# Swaps in a nanobody designed against hydrolase TatD

The target is the bacterial hydrolase TatD: MPSNLFDIGANLTHESFNKDLNNVIEKSLTNGIKNICVTGCDLKDSRKAIEIAKLFPKNLITTCGIHPHYADSFDENSSSEIISICKNSLVKAIGETGLDFNRNFSKKEKQIQSFLNHIEIANSLNLPMFLHQRDAHESFMNCLEKVNPLTQCVVHCFTGKEEELKDYLKKGFFIGLTGWICDPKRGAHLEKLISLIPLNKLLIETDSPYLLPKNLEVKGRRNEPIYLREVLKKIIKHRDENEEEIIETLYENSLLFFNLQK

The starting nanobody, numbered sequentially rather than by an antibody scheme: EVQLVESGGGVVQPGGSLRLSCAASGFLLDIAYTYWYRQAAGIERELIASITRFGRISYVDSVKGRFTISRDNSENTMYLQMNSLRAEDTGLYYCAANEGSDDEDDYYWGQGTLVTVSS

Backbone model:
Amino acid sequence: MPSNLFDIGANLTHESFNKDLNNVIEKSLTNGIKNICVTGCDLKDSRKAIEIAKLFPKNLITTCGIHPHYADSFDENSSSEIISICKNSLVKAIGETGLDFNRNFSKKEKQIQSFLNHIEIANSLNLPMFLHQRDAHESFMNCLEKVNPLTQCVVHCFTGKEEELKDYLKKGFFIGLTGWICDPKRGAHLEKLISLIPLNKLLIETDSPYLLPKNLEVKGRRNEPIYLREVLKKIIKHRDENEEEIIETLYENSLLFFNLQK
Amino acid sequence: EVQLVESGGGVVQPGGSLRLSCAASGFLLDIAYTYWYRQAAGIERELIASITRFGRISYVDSVKGRFTISRDNSENTMYLQMNSLRAEDTGLYYCAANEGSDDEDDYYWGQGTLVTVSS
Repeated sequence: MPSNLFDIGANLTHESFNKDLNNVIEKSLTNGIKNICVTGCDLKDSRKAIEIAKLFPKNLITTCGIHPHYADSFDENSSSEIISICKNSLVKAIGETGLDFNRNFSKKEKQIQSFLNHIEIANSLNLPMFLHQRDAHESFMNCLEKVNPLTQCVVHCFTGKEEELKDYLKKGFFIGLTGWICDPKRGAHLEKLISLIPLNKLLIETDSPYLLPKNLEVKGRRNEPIYLREVLKKIIKHRDENEEEIIETLYENSLLFFNLQK
Repeated sequence: EVQLVESGGGVVQPGGSLRLSCAASGFLLDIAYTYWYRQAAGIERELIASITRFGRISYVDSVKGRFTISRDNSENTMYLQMNSLRAEDTGLYYCAANEGSDDEDDYYWGQGTLVTVSS
């Protein structure tokens, strides 16, 4: 029987999909990727994500938010604009939001201001949060203490250390794993962490078009939701639960996170 | 197979301009981190300009205002427009790309194109 998988994060608004987007989605849906959350990096992308999701409204949902790379654009009108976009029932999470101090494409102060405002918005709308953190763990945790999220959170595309993982799990967060775990150099430390994540807190994602699993030979090296199975294979390899239990739990976790349970 | 091929290098007088090209095959530049590096004789390669996979552009201070990095996604080609060239800009210019690694050993590298700024 085909298994149901949920890709919690794919950047299907990206221009690399412009000429074959419907085919990419249809291939994924017919190959067991039943649901896809379409993410974007700012409010223009959030609106574009909704237009994409409307083409497949039984299978696609979206986020709405401002990525930390674009936090300099967060202004006095941003909160009301996010709230307005979220009136669309296809928007199921606030995000992608958080902190990225790796390259600081936006000022750290602006990132913190934007992130704190997104937490307040998520609380007021009762929407889960799709969170980004890179090289900013201390400040990330400080923000979460200053404005405590009242809804479910996922730390998307987790690549951090065991200590960071433990902090997120203590807060009750879900952990999102991508094809980063398939990278033999950068993902080696994550292999040891896969079994440390409680199965009921684990989510999987592609982060398409990025992070194509290193072992795949795909023209142009564009990742797609259909390749979520490579992430799944890595998880199954590094856990003791049987394959069917893992697949069922991951799918149910995603429904729980996005408030899509019946 | 991924390949990056630079072109457009040459000899130019101080104050002159050159446009370098980096044509990619087997890899979409618009989903990658992309870079221009330069290497003067006897010195390690230095990063001079980059475009992130989100389209954000950065320059090192020594080239800001003189160099412009850009990308043509339809041609899968990255460019470096170099204006107001100085003698210290002489060197071998490389384009590079990666899928998100900070480790230069994981980058795809071109073979380089020589720029000589001399009177």

Nothing here is measured in a lab: the structures are predictions, and each effect is judged from the computed interface.

1. The first variant takes the starting nanobody as its template and changes Glu99 to Ser in CDR3. The modelled interface deteriorates sharply. In the template, Glu99 lies against the target's Arg221 and forms a salt bridge with it. Serine is short and uncharged, so it could not reproduce that pairing. The variant has no reliable pose to inspect, but loss of the salt bridge is the natural inference. Glu99 stays.

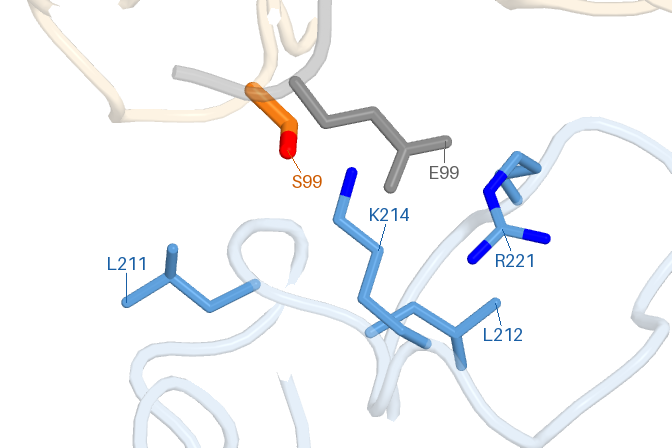
Binder Glu99 to Ser, with the old side chain in gray, the new one in orange, and the target's Leu211, Leu212, Lys214 and Arg221 in blue. Here and below, any dashes link polar atoms that lie close in one sampled model; a bond that most other predictions lack is treated as absent in the text.

2. Further along CDR3, Asp102 to Glu leaves the modelled interface essentially unchanged. The aspartate only grazes the target's Arg103. With an extra methylene, the glutamate reaches a hydrogen bond with the target's Asn102, but it also brings its negative charge close to the target's Asp135. The new bond and the repulsion may well cancel, and the swap is not kept.

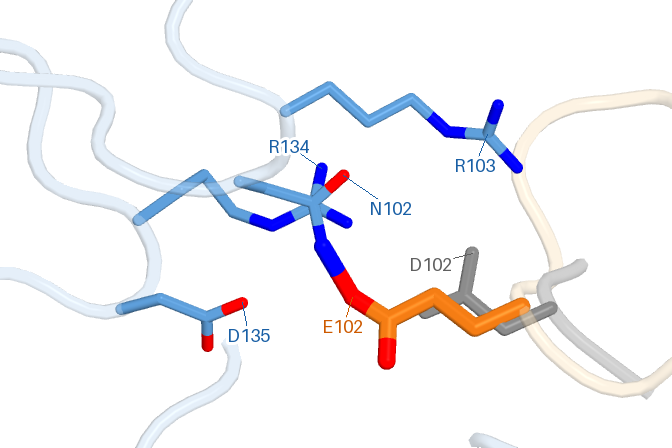
Binder Asp102 to Glu, beside the target's Asn102, Arg103, Arg134 and Asp135.

3. Asp103 to Trp, also in CDR3, is expected to hurt. The aspartate makes only glancing contact with the target's Lys185, so it looks dispensable, but opposite charges attract without needing to pack closely. Tryptophan removes the charge and adds a bulky ring. The variant cannot be placed on the target with confidence, so either change could be responsible. The template keeps its aspartate.

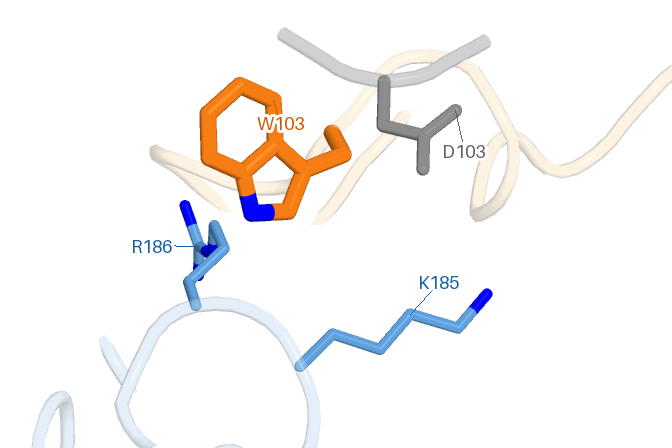
Binder Asp103 to Trp, with the variant laid onto the template's pose near the target's Lys185 and Arg186.

4. With Ser101 to Lys in the same loop, the modelled interface deteriorates. The serine rests against the target's Arg186, and the swap would put a long, positively charged side chain beside that arginine. Repulsion or crowding is plausible, though there is no trustworthy pose in which to check either. Ser101 is retained.

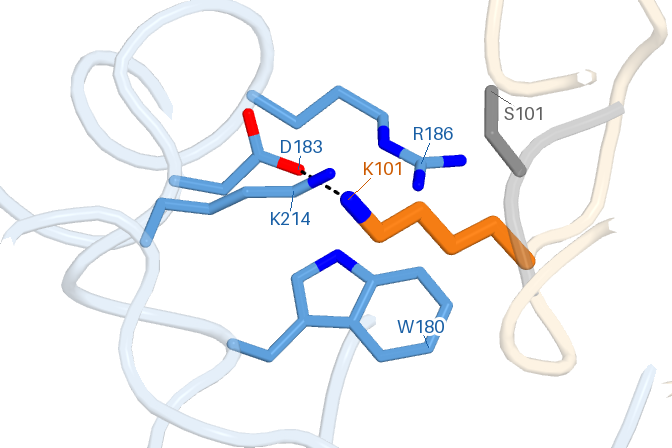
Binder Ser101 to Lys, with the target's Trp180, Asp183, Arg186 and Lys214.

5. Back at position 103 of the binder, Asp103 to Asn is expected to hurt. Asparagine is nearly the same size and shape as aspartate, but it offers no negative charge to the target's nearby Lys185. Again the pose is too uncertain to read. Since a close mimic fares poorly, as the much larger tryptophan does, the missing charge is a likelier common cause than bulk. The template is unchanged.

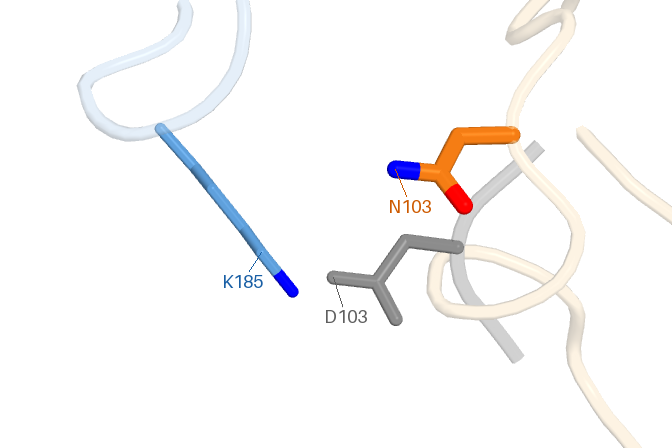
Binder Asp103 to Asn, shown with the target's Lys185.

6. In CDR2, Phe54 to Leu makes no real difference to the modelled interface. The phenylalanine leans on the target's His69, whereas leucine settles among the target's Cys41, His67, His69 and Tyr70, and its backbone hydrogen-bonds to that tyrosine. Nearby, the binder's Thr52 meets the target's His69, its Ser58 meets the target's Phe105, and its Arg56 gains a salt bridge to the target's Asp72. The backbone of binder Gly100 loses its hydrogen bond to the target's Arg186. A busier set of contacts need not make a better design, and Phe54 remains in the template.

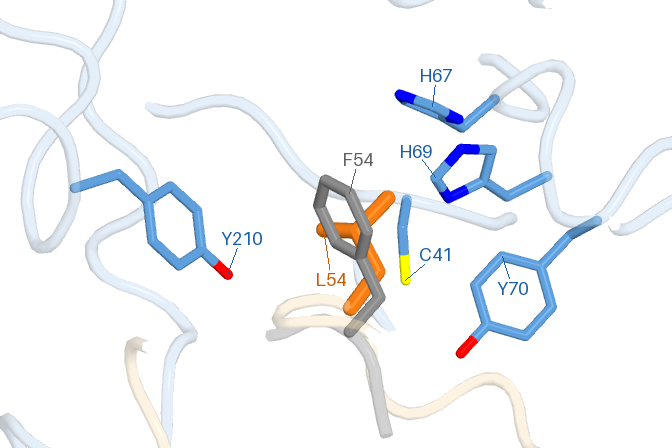
Binder Phe54 to Leu, among the target's Cys41, His67, His69, Tyr70 and Tyr210.

7. Glu99 to Asp shortens a CDR3 side chain by one carbon, and the modelled interface deteriorates. The charge that pairs with the target's Arg221 is preserved, but the carboxylate may no longer reach a good salt-bridge geometry. No dependable pose is available to confirm this. The penalty is smaller than with serine, which suggests that both charge and length count, and the glutamate stays.

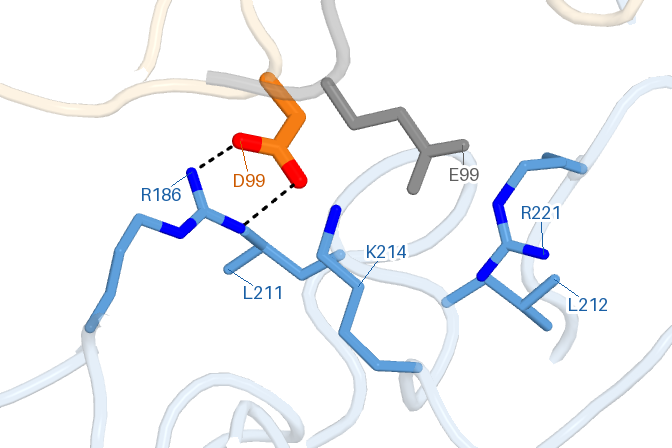
Binder Glu99 to Asp, with the target's Arg186, Leu211, Leu212, Lys214 and Arg221.

8. In CDR1, Asp30 to Lys is expected to hurt. In the template, the aspartate just brushes the target's His14 and Ser16. Lysine reverses the charge and is considerably longer, and the variant has no well-defined placement on the target. Such faint starting contacts do not explain the result. The swap is dropped.

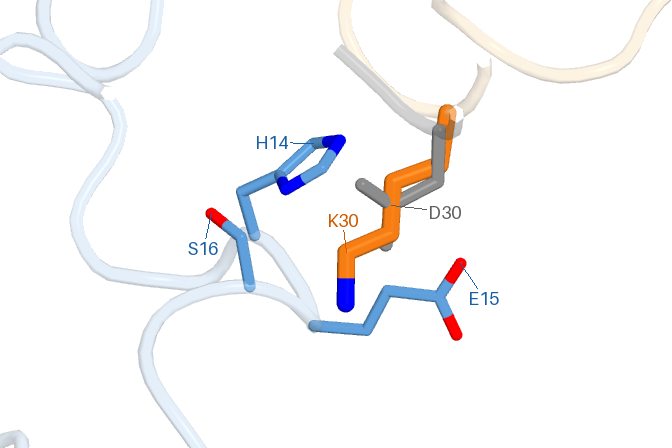
Binder Asp30 to Lys, next to the target's His14, Glu15 and Ser16.

9. The modelled interface holds steady when CDR2 takes the swap Arg53 to Pro. Arginine lies against the target's Tyr210, and proline keeps that contact with its compact ring. In this template, then, the position seems to supply a packing surface, with little need for a positive charge. The swap brings no gain, so Arg53 is kept.

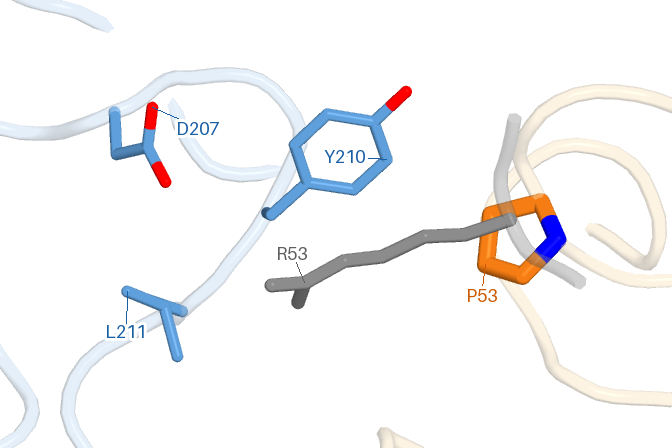
Binder Arg53 to Pro, near the target's Asp207, Tyr210 and Leu211.

10. Next door in CDR2, Phe54 to Arg improves the modelled interface. Where phenylalanine rests on the target's His69, arginine runs along the target's His14 and Cys41, hydrogen-bonds to its Thr13 and forms a salt bridge with its Asp45. A long aliphatic stem ending in a charged hydrogen-bond donor appears well matched to this site. Elsewhere, binder Tyr33 now touches the target's Phe105, the backbone of binder Arg53 bonds to the target's His14, and binder Asp102 bonds to the target's Asn102. The backbone hydrogen bond from binder Gly100 to the target's Arg186 is lost. This variant becomes the template.

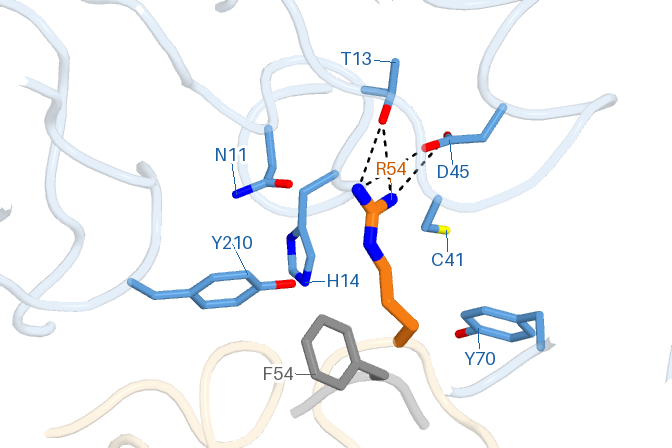
Binder Phe54 to Arg, with target residues including Thr13, His14, Cys41 and Asp45.

11. On the new template, Arg54 to Trp is expected to hurt. Tryptophan lies against the target's His69 and Phe105, giving up the arginine's links to Thr13 and Asp45. Binder Gly100 recovers its backbone bond to the target's Arg186, but binder Tyr33 leaves the target's Phe105. The hydrogen bonds from the binder's Arg53 backbone to the target's His14, and from its Arg56 to the target's His69 backbone, also disappear. The arrangement resembles the one with phenylalanine, suggesting that aromatic bulk is no substitute for the arginine's polar tip. Arg54 stays.

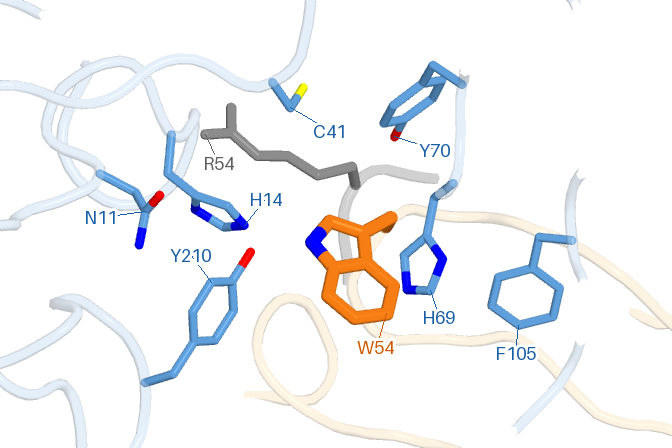
Binder Arg54 to Trp, with target residues including His14, Cys41, His69 and Phe105.

12. Phe27 to Lys, in CDR1, makes the modelled interface deteriorate severely. The phenylalanine sits against the target's Arg221, the same residue that pairs with binder Glu99. An aromatic ring is a good partner for arginine's flat, cationic head, whereas lysine would set one positive charge against another. That is a likely explanation, though the variant gives no reliable pose to test it. The template retains Phe27.

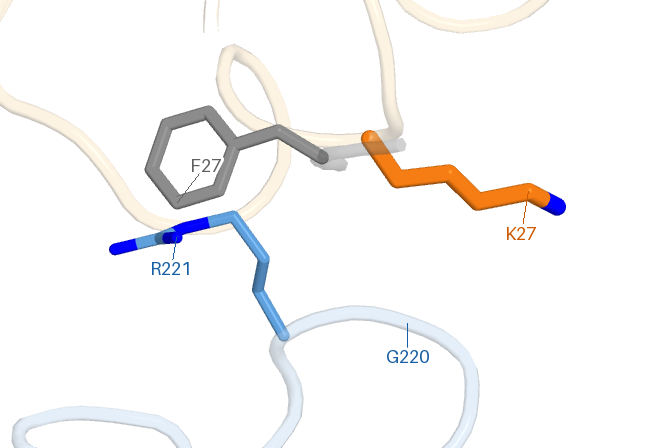
Binder Phe27 to Lys, beside the target's Gly220 and Arg221.

13. In CDR3, Asp105 to Asn is expected neither to help nor to hurt. The aspartate only skims the target's Lys185, and the asparagine has no consistent partner. Binder Arg54 picks up a hydrogen bond to the target's Tyr210, while the binder's Tyr33 and Tyr35 lose their contacts with the target's Arg103. The same chemical change is unfavorable at binder position 103, so the acids of this loop are apparently not equivalent, even where their contacts look alike. The swap is not carried forward.

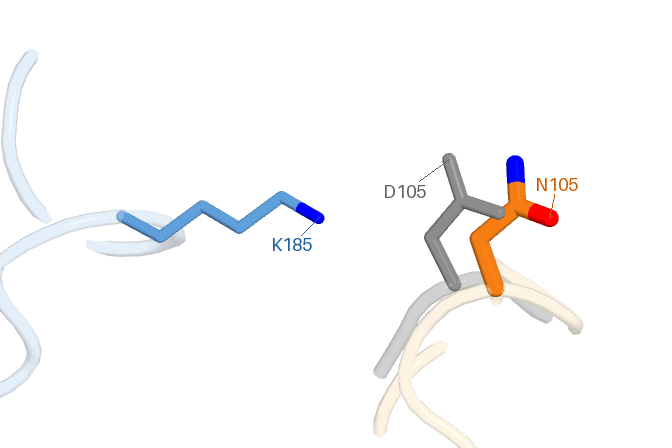
Binder Asp105 to Asn, shown with the target's Lys185.

14. Arg54 to Gly removes a CDR2 side chain altogether and is expected to hurt badly. Glycine has nothing with which to reach the target's Thr13 and Asp45 or to cover its His14 and Cys41, and the nanobody can no longer be placed with confidence. The penalty exceeds that for tryptophan, perhaps because glycine offers no replacement packing and also makes the loop more flexible. The template stands.

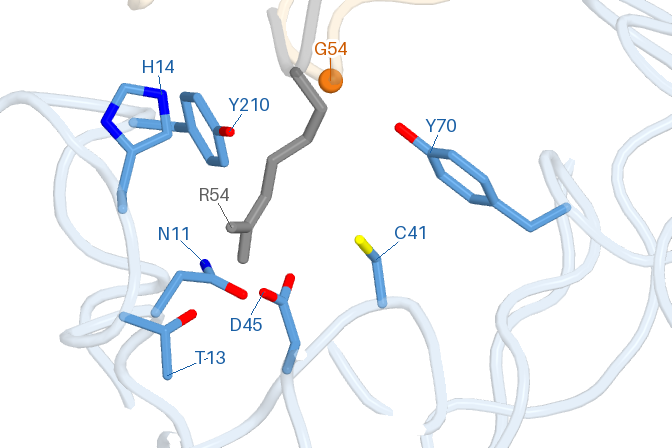
Binder Arg54 to Gly, with target residues including Thr13, His14, Cys41 and Asp45.

15. With Arg54 to Ser, the modelled interface deteriorates. Serine finds a hydrogen bond to the target's Tyr70, which may be why it costs less than glycine. It is too short, however, to take over the arginine's contacts with the target's Thr13, His14 and Cys41, and it has no charge for Asp45. Of the residues tried here, only arginine combines reach with a positive charge, and it remains in place.

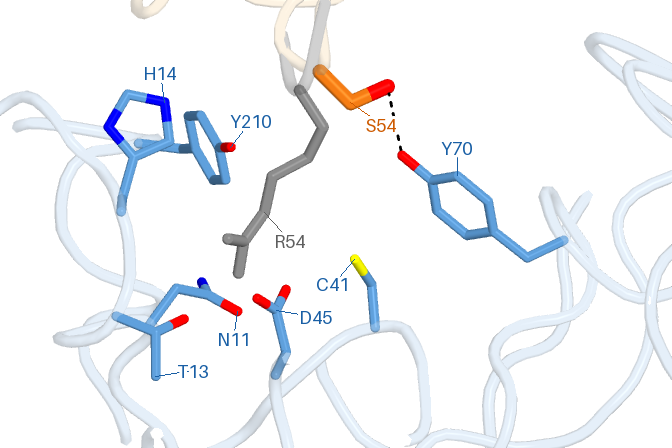
Binder Arg54 to Ser, with target residues including Thr13, His14, Asp45 and Tyr70.

16. In CDR1, Asp30 to Ser is expected to help. In the present template, the backbone of Asp30 hydrogen-bonds to the target's His14, while its carboxylate sits close to the target's Glu15. Serine keeps the backbone bond and removes the like-charge pairing, and binder Leu28 gains contact with the target's Arg222. Relief of repulsion is a reasonable reading, but lysine also removes the acid and fares poorly in variant 8. Small size may matter too, or the difference may lie in the earlier template, which lacks Arg54. Ser30 joins the template.

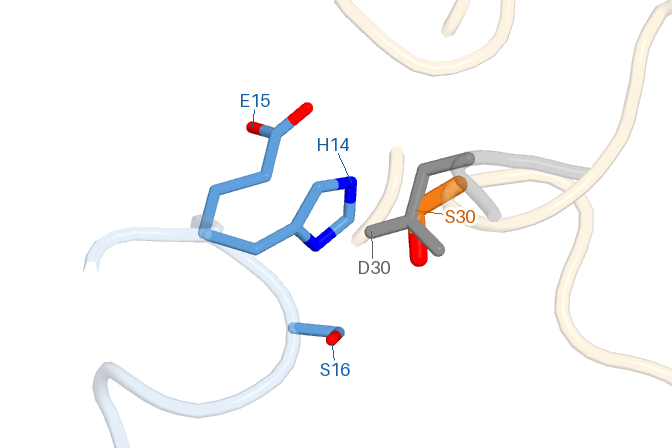
Binder Asp30 to Ser, next to the target's His14, Glu15 and Ser16.

17. With Thr52 to Asn in CDR2, the modelled interface improves. Both side chains lie against the target's Phe105, but asparagine adds a hydrogen bond to the target's His69, probably because its amide reaches further than the threonine hydroxyl. Around it, the binder's Tyr33, Tyr35 and Ser50 gain packing against the target's His69, Arg103 and Phe105, respectively. In exchange, binder Leu28 leaves the target's Arg222, and the target's Arg103 loses both its contact with binder Tyr33 and its bond to the backbone of binder Gly100. The swap is kept.

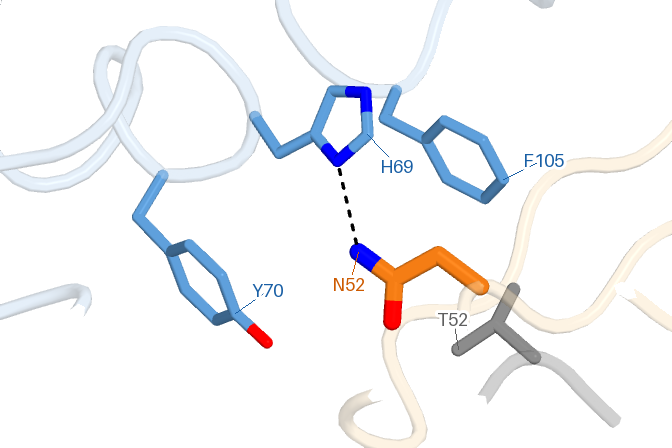
Binder Thr52 to Asn, with the target's His69, Tyr70 and Phe105.

The best design of the run carries Asp30 to Ser, Thr52 to Asn and Phe54 to Arg. Its modelled interface is greatly improved over the start, although the prediction is only moderately confident.

Its sequence: EVQLVESGGGVVQPGGSLRLSCAASGFLLSIAYTYWYRQAAGIERELIASINRRGRISYVDSVKGRFTISRDNSENTMYLQMNSLRAEDTGLYYCAANEGSDDEDDYYWGQGTLVTVSS

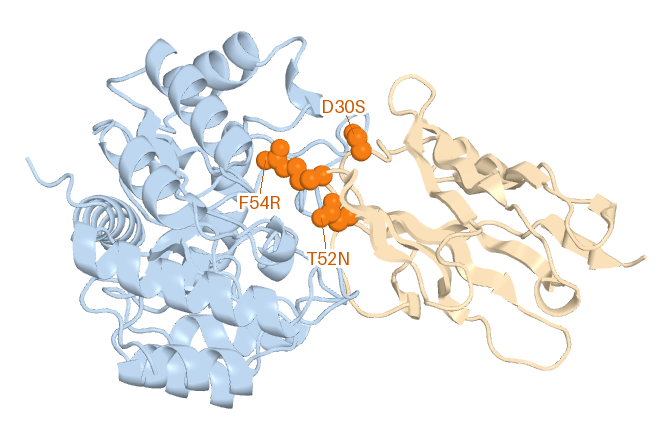
The whole final complex, with the target in pale blue, the binder in pale orange and the side chains that differ from the start as orange spheres.

Against this target, the predictions favor a binder that matches charge patch by patch. In CDR2, they favor arginine at position 54, long enough to lie along the target's His14 and Cys41 and to reach its Thr13 and Asp45. Aromatic and small residues do less well there, glycine especially. Asparagine is preferred to threonine at binder position 52, where it bonds to the target's His69 and joins the binder's Tyr33, Ser50, Arg56 and Ser58 around the target's Phe105. Those neighbors are never varied, so their individual worth is unknown.

Facing the target's basic residues, the preference shifts. The target's Arg221 is best served, among the residues tried, by the ring of binder Phe27 and the full-length acid of binder Glu99. The predictions also favor keeping the small Ser101 against the target's Arg186 and the negative Asp103 near the target's Lys185. At binder position 30, beside the target's Glu15, they favor a small, neutral serine.

Binder positions 53, 102 and 105 each tolerate the one swap tried, without benefit. The changes to avoid, on these predictions, are lysine at binder positions 27, 30 or 101, a shorter or neutral residue at 99, loss of the charge at 103, and loss of the arginine at 54.